The binder covers a patch of helices and loops on a CoA-binding protein from Flavobacteriaceae, where charged and hydrophobic side chains lie among exposed backbone groups. The binder is a nanobody, numbered sequentially along its chain. All structures here are computer models, and the binding outcomes are predicted from them rather than measured.

Target: MCKTLVFGASLKSNRYSNLAVNRLVENGFETQAFGIKPGTISTIKVTENLGEIANIDIVTLYMRSELQKKYYKEIVGLQPQTVIFNPGTENVEFYDILRENNIEVLVACTLVLLSTRQYGCK

Starting nanobody: QVQLVESGGGSAQPGGSLRLSCAVSGSISRIYIAGWFRQAPGKQRELVARIWVSRGIINYADSVKGRFTISRDNGWNTVYLQSNSLKPEDSAVYYCNVLADLGGSPGLKAYWGQGTQVTVSS

Computed backbone of the complex, before any changes:
């Protein structure tokens, strides 16, 4: 089972996080989305409530490092296998926190991983 | 150093109850998240229940909603899981988990207990 949380999902169709939700669904991955504005992307509810999110294997980040600081505890608390840092989201401080907690850090573009069929859980 | 010790596991009949306890000891500045996970043979570890302290949110796995209750004492010395209406499907090793700040940098560390076996007869 390989369940993905798009963290920082946008309802705006011109944003990479929006496209990522669509591509994950199109590629058959279980997908949840968290963002500051609730709504729907394709068939996926974007929630602002972390209480609706459970059993996540991969977190893919679509927020810059300053915003990430507000969510370190929450993301580690989800205990995913992997956190993906998409371009523009790199955060060395968070890499250290994740690695100390046995969470894999993957610096990569989610859309590229999907398009090249490299996306998935181990 | 921080130590988590689970207790209260054992055998139960279907429909029975067990109260799991997690004793938390050591030098902890703050607990951010406390929870229970379980792992049955041949399966991945899964969330059972989690308290997000700073957010005031409690997660429950769908399979335990209405039957299990997570709680804690006022000092966060013990985290509990009241497990009612037990089913054979609840048989697993149950692990306590906390995310804590030890006052260092980066400061955030997840701790796991050794686990306690719950066995519900079929």
């Amino acid at each position: 089972m390989c369940k993905t949380l798009v963290f920082g999902a946008s309802l705006k169709s011109n944003r990479y996080s929006n496209l990522a939700v669509n591509r994950l669904v199109e590629n058959g991955f279980e997908t949840q989305a968290f963002g500051i504005k609730p709504g729907t992307i394709s068939t996926i509810k974007v929630t602002e409530n972390l209480g609706e999110i459970a059993n996540i294997d991969i977190v893919t980040l679509y927020m810059r490092s300053e915003l990430q600081k507000k969510y370190y505890k929450e993301i580690v608390g989800l205990q995913p296998q992997t956190v993906i840092f998409n371009p523009g989201t790199e955060n060395v401080e968070f890499y250290d926190i994740l690695r100390e907690n046995n969470i894999e850090v993957l610096v990569a573009c989610t859309l590229v991983l999907l398009s090249t069929r490299q996306y998935g859980c181990k | 150093q921080v130590q988590l010790v689970e207790s209260g596991g054992g055998s139960a009949q279907p429909g029975g109850s067990l109260r799991l306890s997690c004793a938390v000891s050591g030098s902890i500045s703050r607990i951010y998240i406390a929870g229970w996970f379980r792992q049955a043979p041949g399966k991945q570890r899964e969330l059972v229940a989690r308290i997000w302290v700073s957010r005031g949110i409690i997660n429950y796995a769908d399979s335990v909603k209405g039957r299990f209750t997570i709680s804690r004492d006022n000092g966060w010395n013990t985290v509990y899981l009241q497990s009612n209406s037990l089913k054979p499907e609840d048989s697993a090793v149950y692990y306590c988990n906390v995310l804590a700040d030890l006052g260092g940098s980066p400061g955030l560390k997840a701790y796991w207990g050794q686990g306690t076996q719950v066995t519900v007869s079929s």

Each mutant is built on the best design so far and compared with it.

What does R50L+S54G do in CDR2?

Prediction: The mutant binds far more weakly. The binder's Arg50 hydrogen-bonds to the backbone of target Ile53 and Gly77, which leucine's side chain cannot do, while Ser54 only grazes target Lys73 and Glu74. The mutant has no reliable modelled pose, and the two effects cannot be separated.

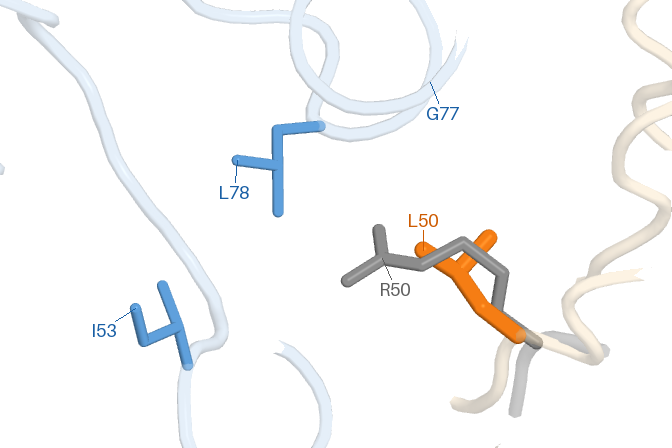
R50L near target Ile53, Gly77 and Leu78, with the old side chain gray, the new one orange and target residues blue. Throughout, dashed lines are the polar contacts of just the one model drawn; only those that persist from model to model count as bonds in the text.

How does I57Y fare in the same loop?

Prediction: It comes out behind. The binder's Ile57 brushes target Asn49 and Gly51. A tyrosine ring may be too bulky here, but the mutant's position on the target is too uncertain to tell.

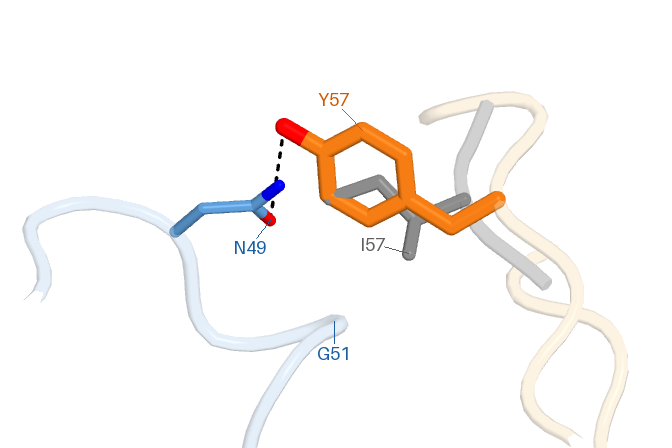
I57Y beside target Asn49 and Gly51.

What happens with R55N, also in CDR2?

Prediction: Binding weakens. The binder's Arg55 lies against target Tyr71 and forms a salt bridge with Glu74. Shorter, neutral asparagine probably loses both reach and attraction, though no dependable pose confirms this.

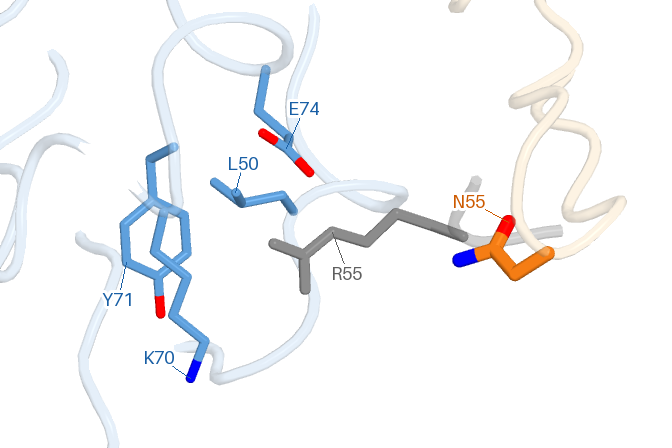
R55N with target Leu50, Lys70, Tyr71 and Glu74.

What about S54A?

Prediction: This mutant binds more weakly. Ser54's faint contact with target Lys73 and Glu74 does not explain the loss, and the new pose is unresolved. The hydroxyl might help shape the binder's loop.

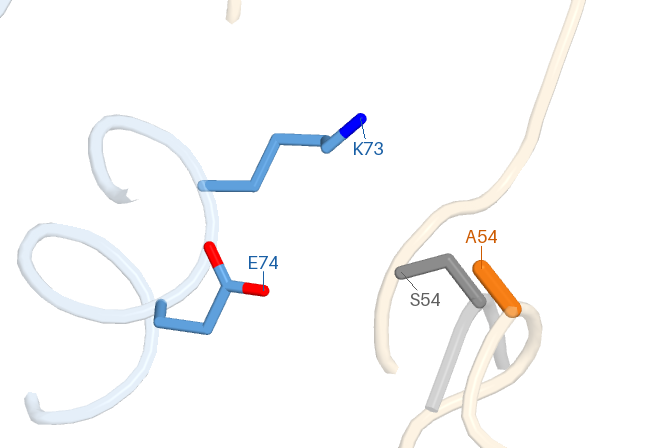
S54A near target Lys73 and Glu74.

How does CDR1 respond to Y32N?

Prediction: The mutant falls behind. The binder's Tyr32 rests on target Lys73, and an aromatic ring suits lysine's long hydrocarbon stem. Asparagine offers less surface, a plausible cause, although the mutant cannot be placed with confidence.

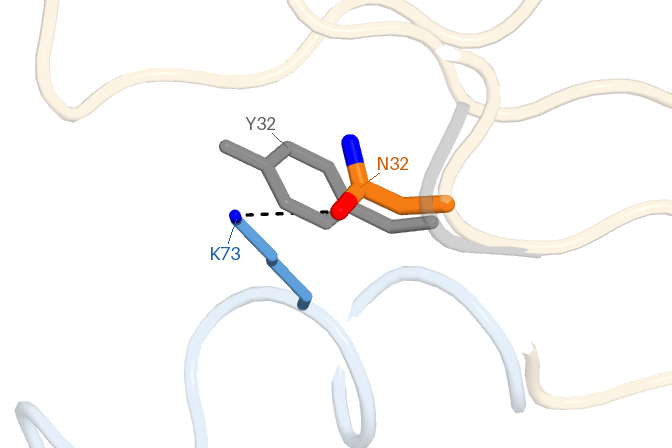
Y32N next to target Lys73.

What follows from N59D+L99W, spanning CDR2 and CDR3?

Prediction: Binding is much weaker, with no trustworthy pose. The binder's Asn59 hydrogen-bonds to the backbone of target Leu50 and Gly51, and Leu99 sits against Lys73 and Val76. Aspartate loses the amide's hydrogen-bond donor and tryptophan may crowd the helix, so either could be responsible.

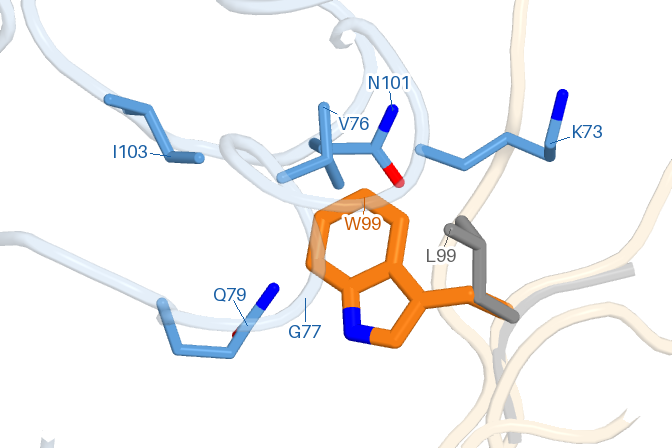
L99W laid onto the earlier pose, with target Lys73, Val76, Gly77, Gln79, Asn101 and Ile103.

What is the effect of L108S+A110Y in CDR3?

Prediction: The pair comes out behind. The binder's Leu108 nestles against target Tyr72, Lys73 and Ile97, and both it and Ala110 hydrogen-bond through their backbones to Asn101. Serine may leave a gap, or tyrosine may disturb those bonds; no clear pose emerges to decide.

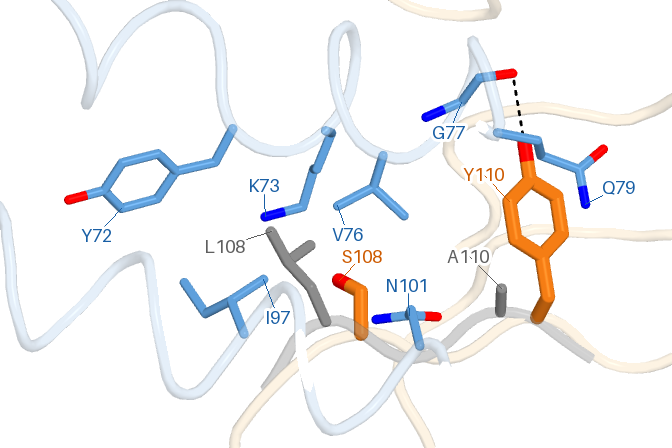
L108S+A110Y among target Tyr72, Lys73, Val76, Gly77, Gln79, Ile97 and Asn101.

How does R50F+R55L compare?

Prediction: It binds more weakly. Neither hydrophobic side chain can reproduce the arginines' bonds, to the target backbone from position 50 and to Glu74 from position 55. Both losses may contribute, but the mutant's placement is uncertain.

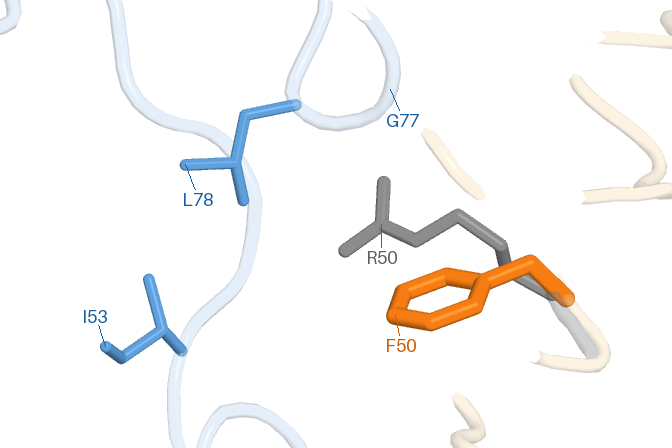
R50F laid onto the earlier pose, beside target Ile53, Gly77 and Leu78.

What does L99Y+P106K do to CDR3?

Prediction: The mutant lands far behind, without a settled pose. Tyrosine adds bulk where Leu99 meets target Lys73 and Val76. Pro106 only skims target Ile97 and Glu100, but replacing proline could loosen the loop. Neither explanation is tested alone.

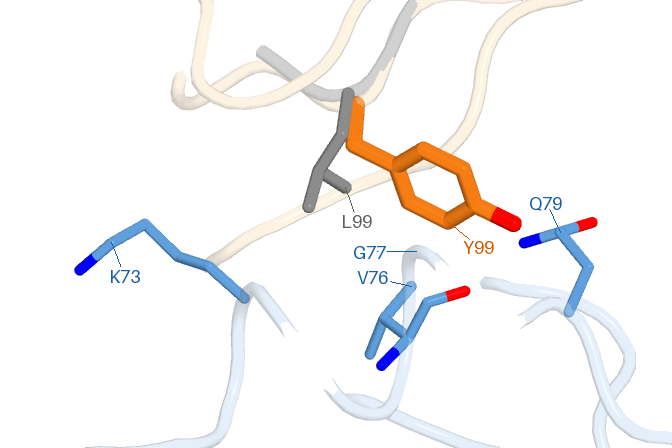
L99Y laid onto the earlier pose, near target Lys73, Val76, Gly77 and Gln79.

And R50Y on its own?

Prediction: Binding is weaker. Although the new pose is unreliable, this single substitution shows that Arg50 matters. Tyrosine's hydroxyl probably cannot match arginine's flexible reach and multiple donors toward the target backbone at Ile53 and Gly77.

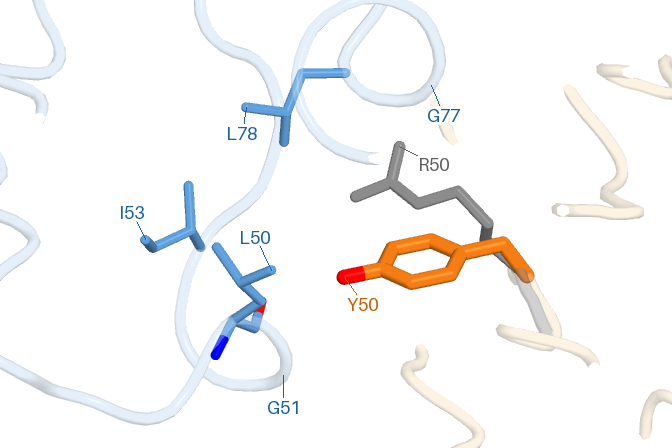
R50Y laid onto the earlier pose, with target Leu50, Gly51, Ile53, Gly77 and Leu78.

What comes of I33V+G107R, in CDR1 and CDR3?

Prediction: The mutant binds far more tightly and becomes the best design so far. Val33 touches target Gly77 more lightly than isoleucine does, and Arg107 grazes target Glu100, where glycine has no steady contact. Elsewhere, the binder's framework Phe37 gains packing on Gln79 and Leu47 on Asn55. Arg50 trades its backbone bond with Gly77 for one with Ala54, while Arg55 stops packing on Glu74. The binder may be settling into a better fit, but neither substitution can be credited alone.

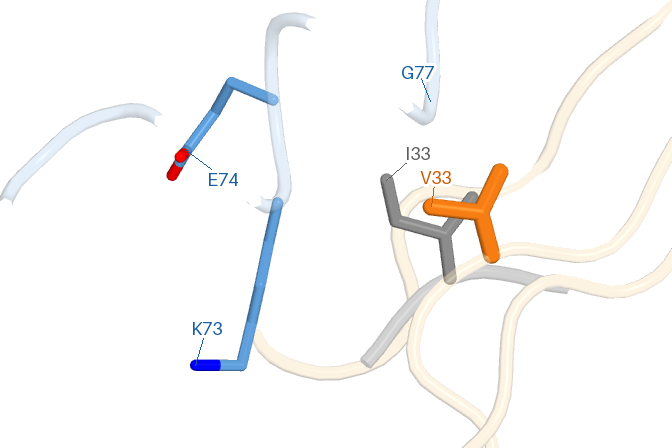
I33V near target Lys73, Glu74 and Gly77.

With those two in place, what does L108D do?

Prediction: It weakens binding. The binder's Asp108 gains a salt bridge with target Lys73 but loses leucine's packing on Tyr72 and Val76 and its backbone bond to Asn101. Binder Leu99 also loses Val76, and Lys109 its bond to Glu100. A charge pair seems a poor exchange for hydrophobic cover here.

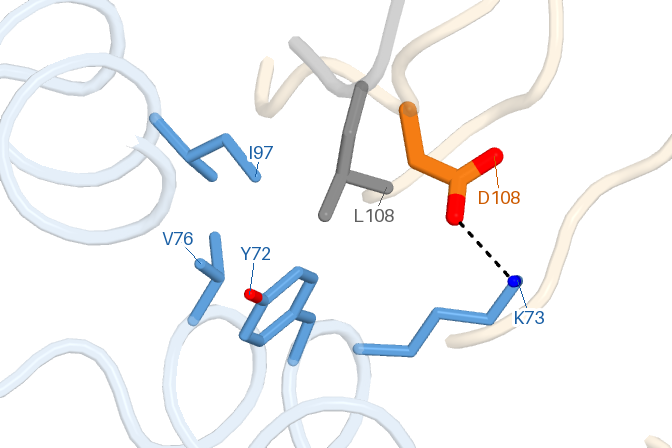
L108D among target Tyr72, Lys73, Val76 and Ile97.

How does A100L perform in CDR3?

Prediction: It comes out ahead and is carried forward. Neither side chain steadily contacts the target, so the effect is presumably indirect, perhaps through loop shape. The binder's Tyr32 gains a hydrogen bond to Glu74, Arg55 packs on Glu74 again, and Ile57 settles on Gly51. Contacts from Leu99 to Lys73, Lys109 to Glu100 and Trp112 to Gln79 disappear.

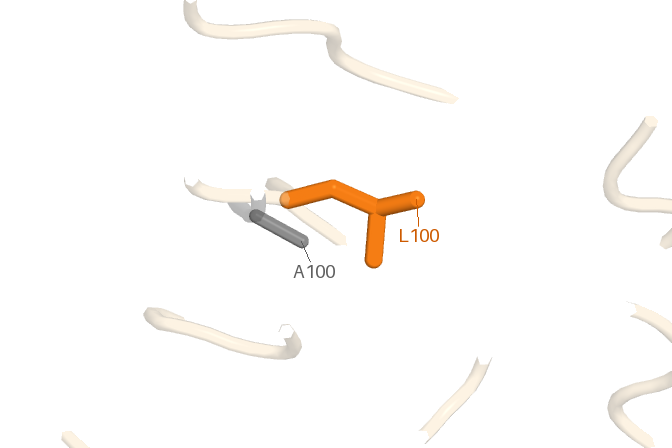
A100L, with no target residue close enough to draw.

What happens next door with L99N?

Prediction: Binding tightens, and this substitution is kept too. Where the binder's Leu99 leans on target Val76, Asn99 hydrogen-bonds to that residue's backbone, suggesting that a compact polar group suits the spot. Binder Tyr32 switches its hydrogen bond from Glu74 to the Lys73 backbone, and Leu108 gains packing that includes Ile97. Arg55 loses its contact and salt bridge with Glu74, so that bridge appears dispensable in this design.

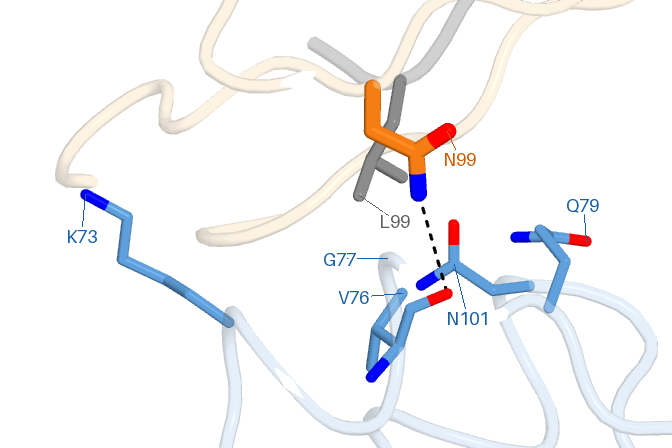
L99N with target Lys73, Val76, Gly77, Gln79 and Asn101.

Where does R50I+L108I stand?

Prediction: It binds much more weakly. The binder's Ile108 keeps all of leucine's contacts. Ile50, however, merely brushes target Gly77, giving up arginine's bonds to the Ile53 and Ala54 backbone and its packing on Leu78. Binder Trp52 picks up Leu78 and the Arg55 salt bridge returns, without rescuing the mutant. Position 50 is the likelier cause, though the pair is not separated.

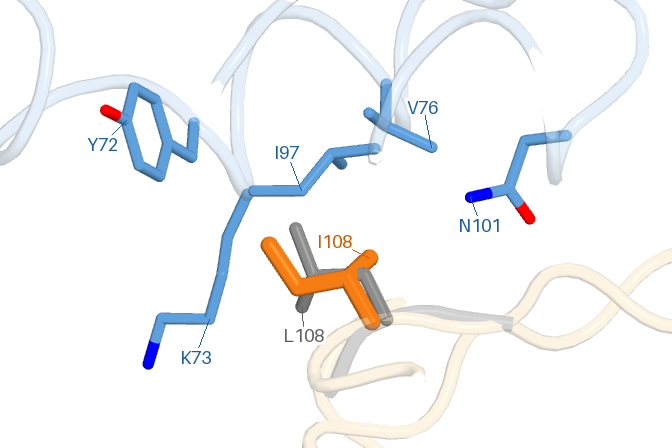
L108I among target Tyr72, Lys73, Val76, Ile97 and Asn101.

The best design overall carries I33V+L99N+A100L+G107R. It is predicted to bind far more tightly than the starting nanobody, with a confidently modelled interface.

Final nanobody: QVQLVESGGGSAQPGGSLRLSCAVSGSISRIYVAGWFRQAPGKQRELVARIWVSRGIINYADSVKGRFTISRDNGWNTVYLQSNSLKPEDSAVYYCNVNLDLGGSPRLKAYWGQGTQVTVSS

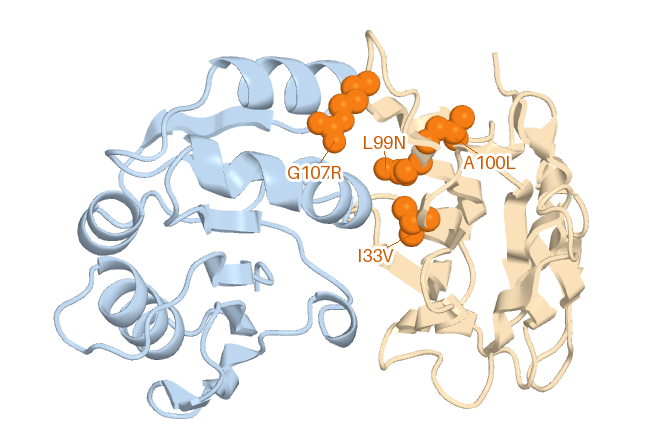
The whole final complex, with the target pale blue, the binder pale orange and side chains that differ from the start as orange spheres.

For this target, the predictions favor hydrogen bonds to exposed backbone: binder Arg50 to Ile53 and Ala54, Asn59 to Gly51, Asn99 to Val76, and Tyr32 to Lys73. They favor a hydrophobic side chain at binder position 108, covering Tyr72, Lys73, Val76 and Ile97, with the backbone at 108 and 110 bonded to Asn101. Binder Asp101 pairs with Lys73, Trp52 covers Glu74 and Gly77, and framework Phe37, Leu47 and Trp112 extend the packing to Ala54, Asn55 and Gln79. Leu100 and the Val33 and Arg107 pair are favored despite little direct contact.

The predictions argue against hydrophobic or aromatic replacements for Arg50, aspartate at 108, asparagine at 32 or 55, alanine at 54 and tyrosine at 57. Large rings at 99 also look unfavorable, though they appear only alongside other substitutions.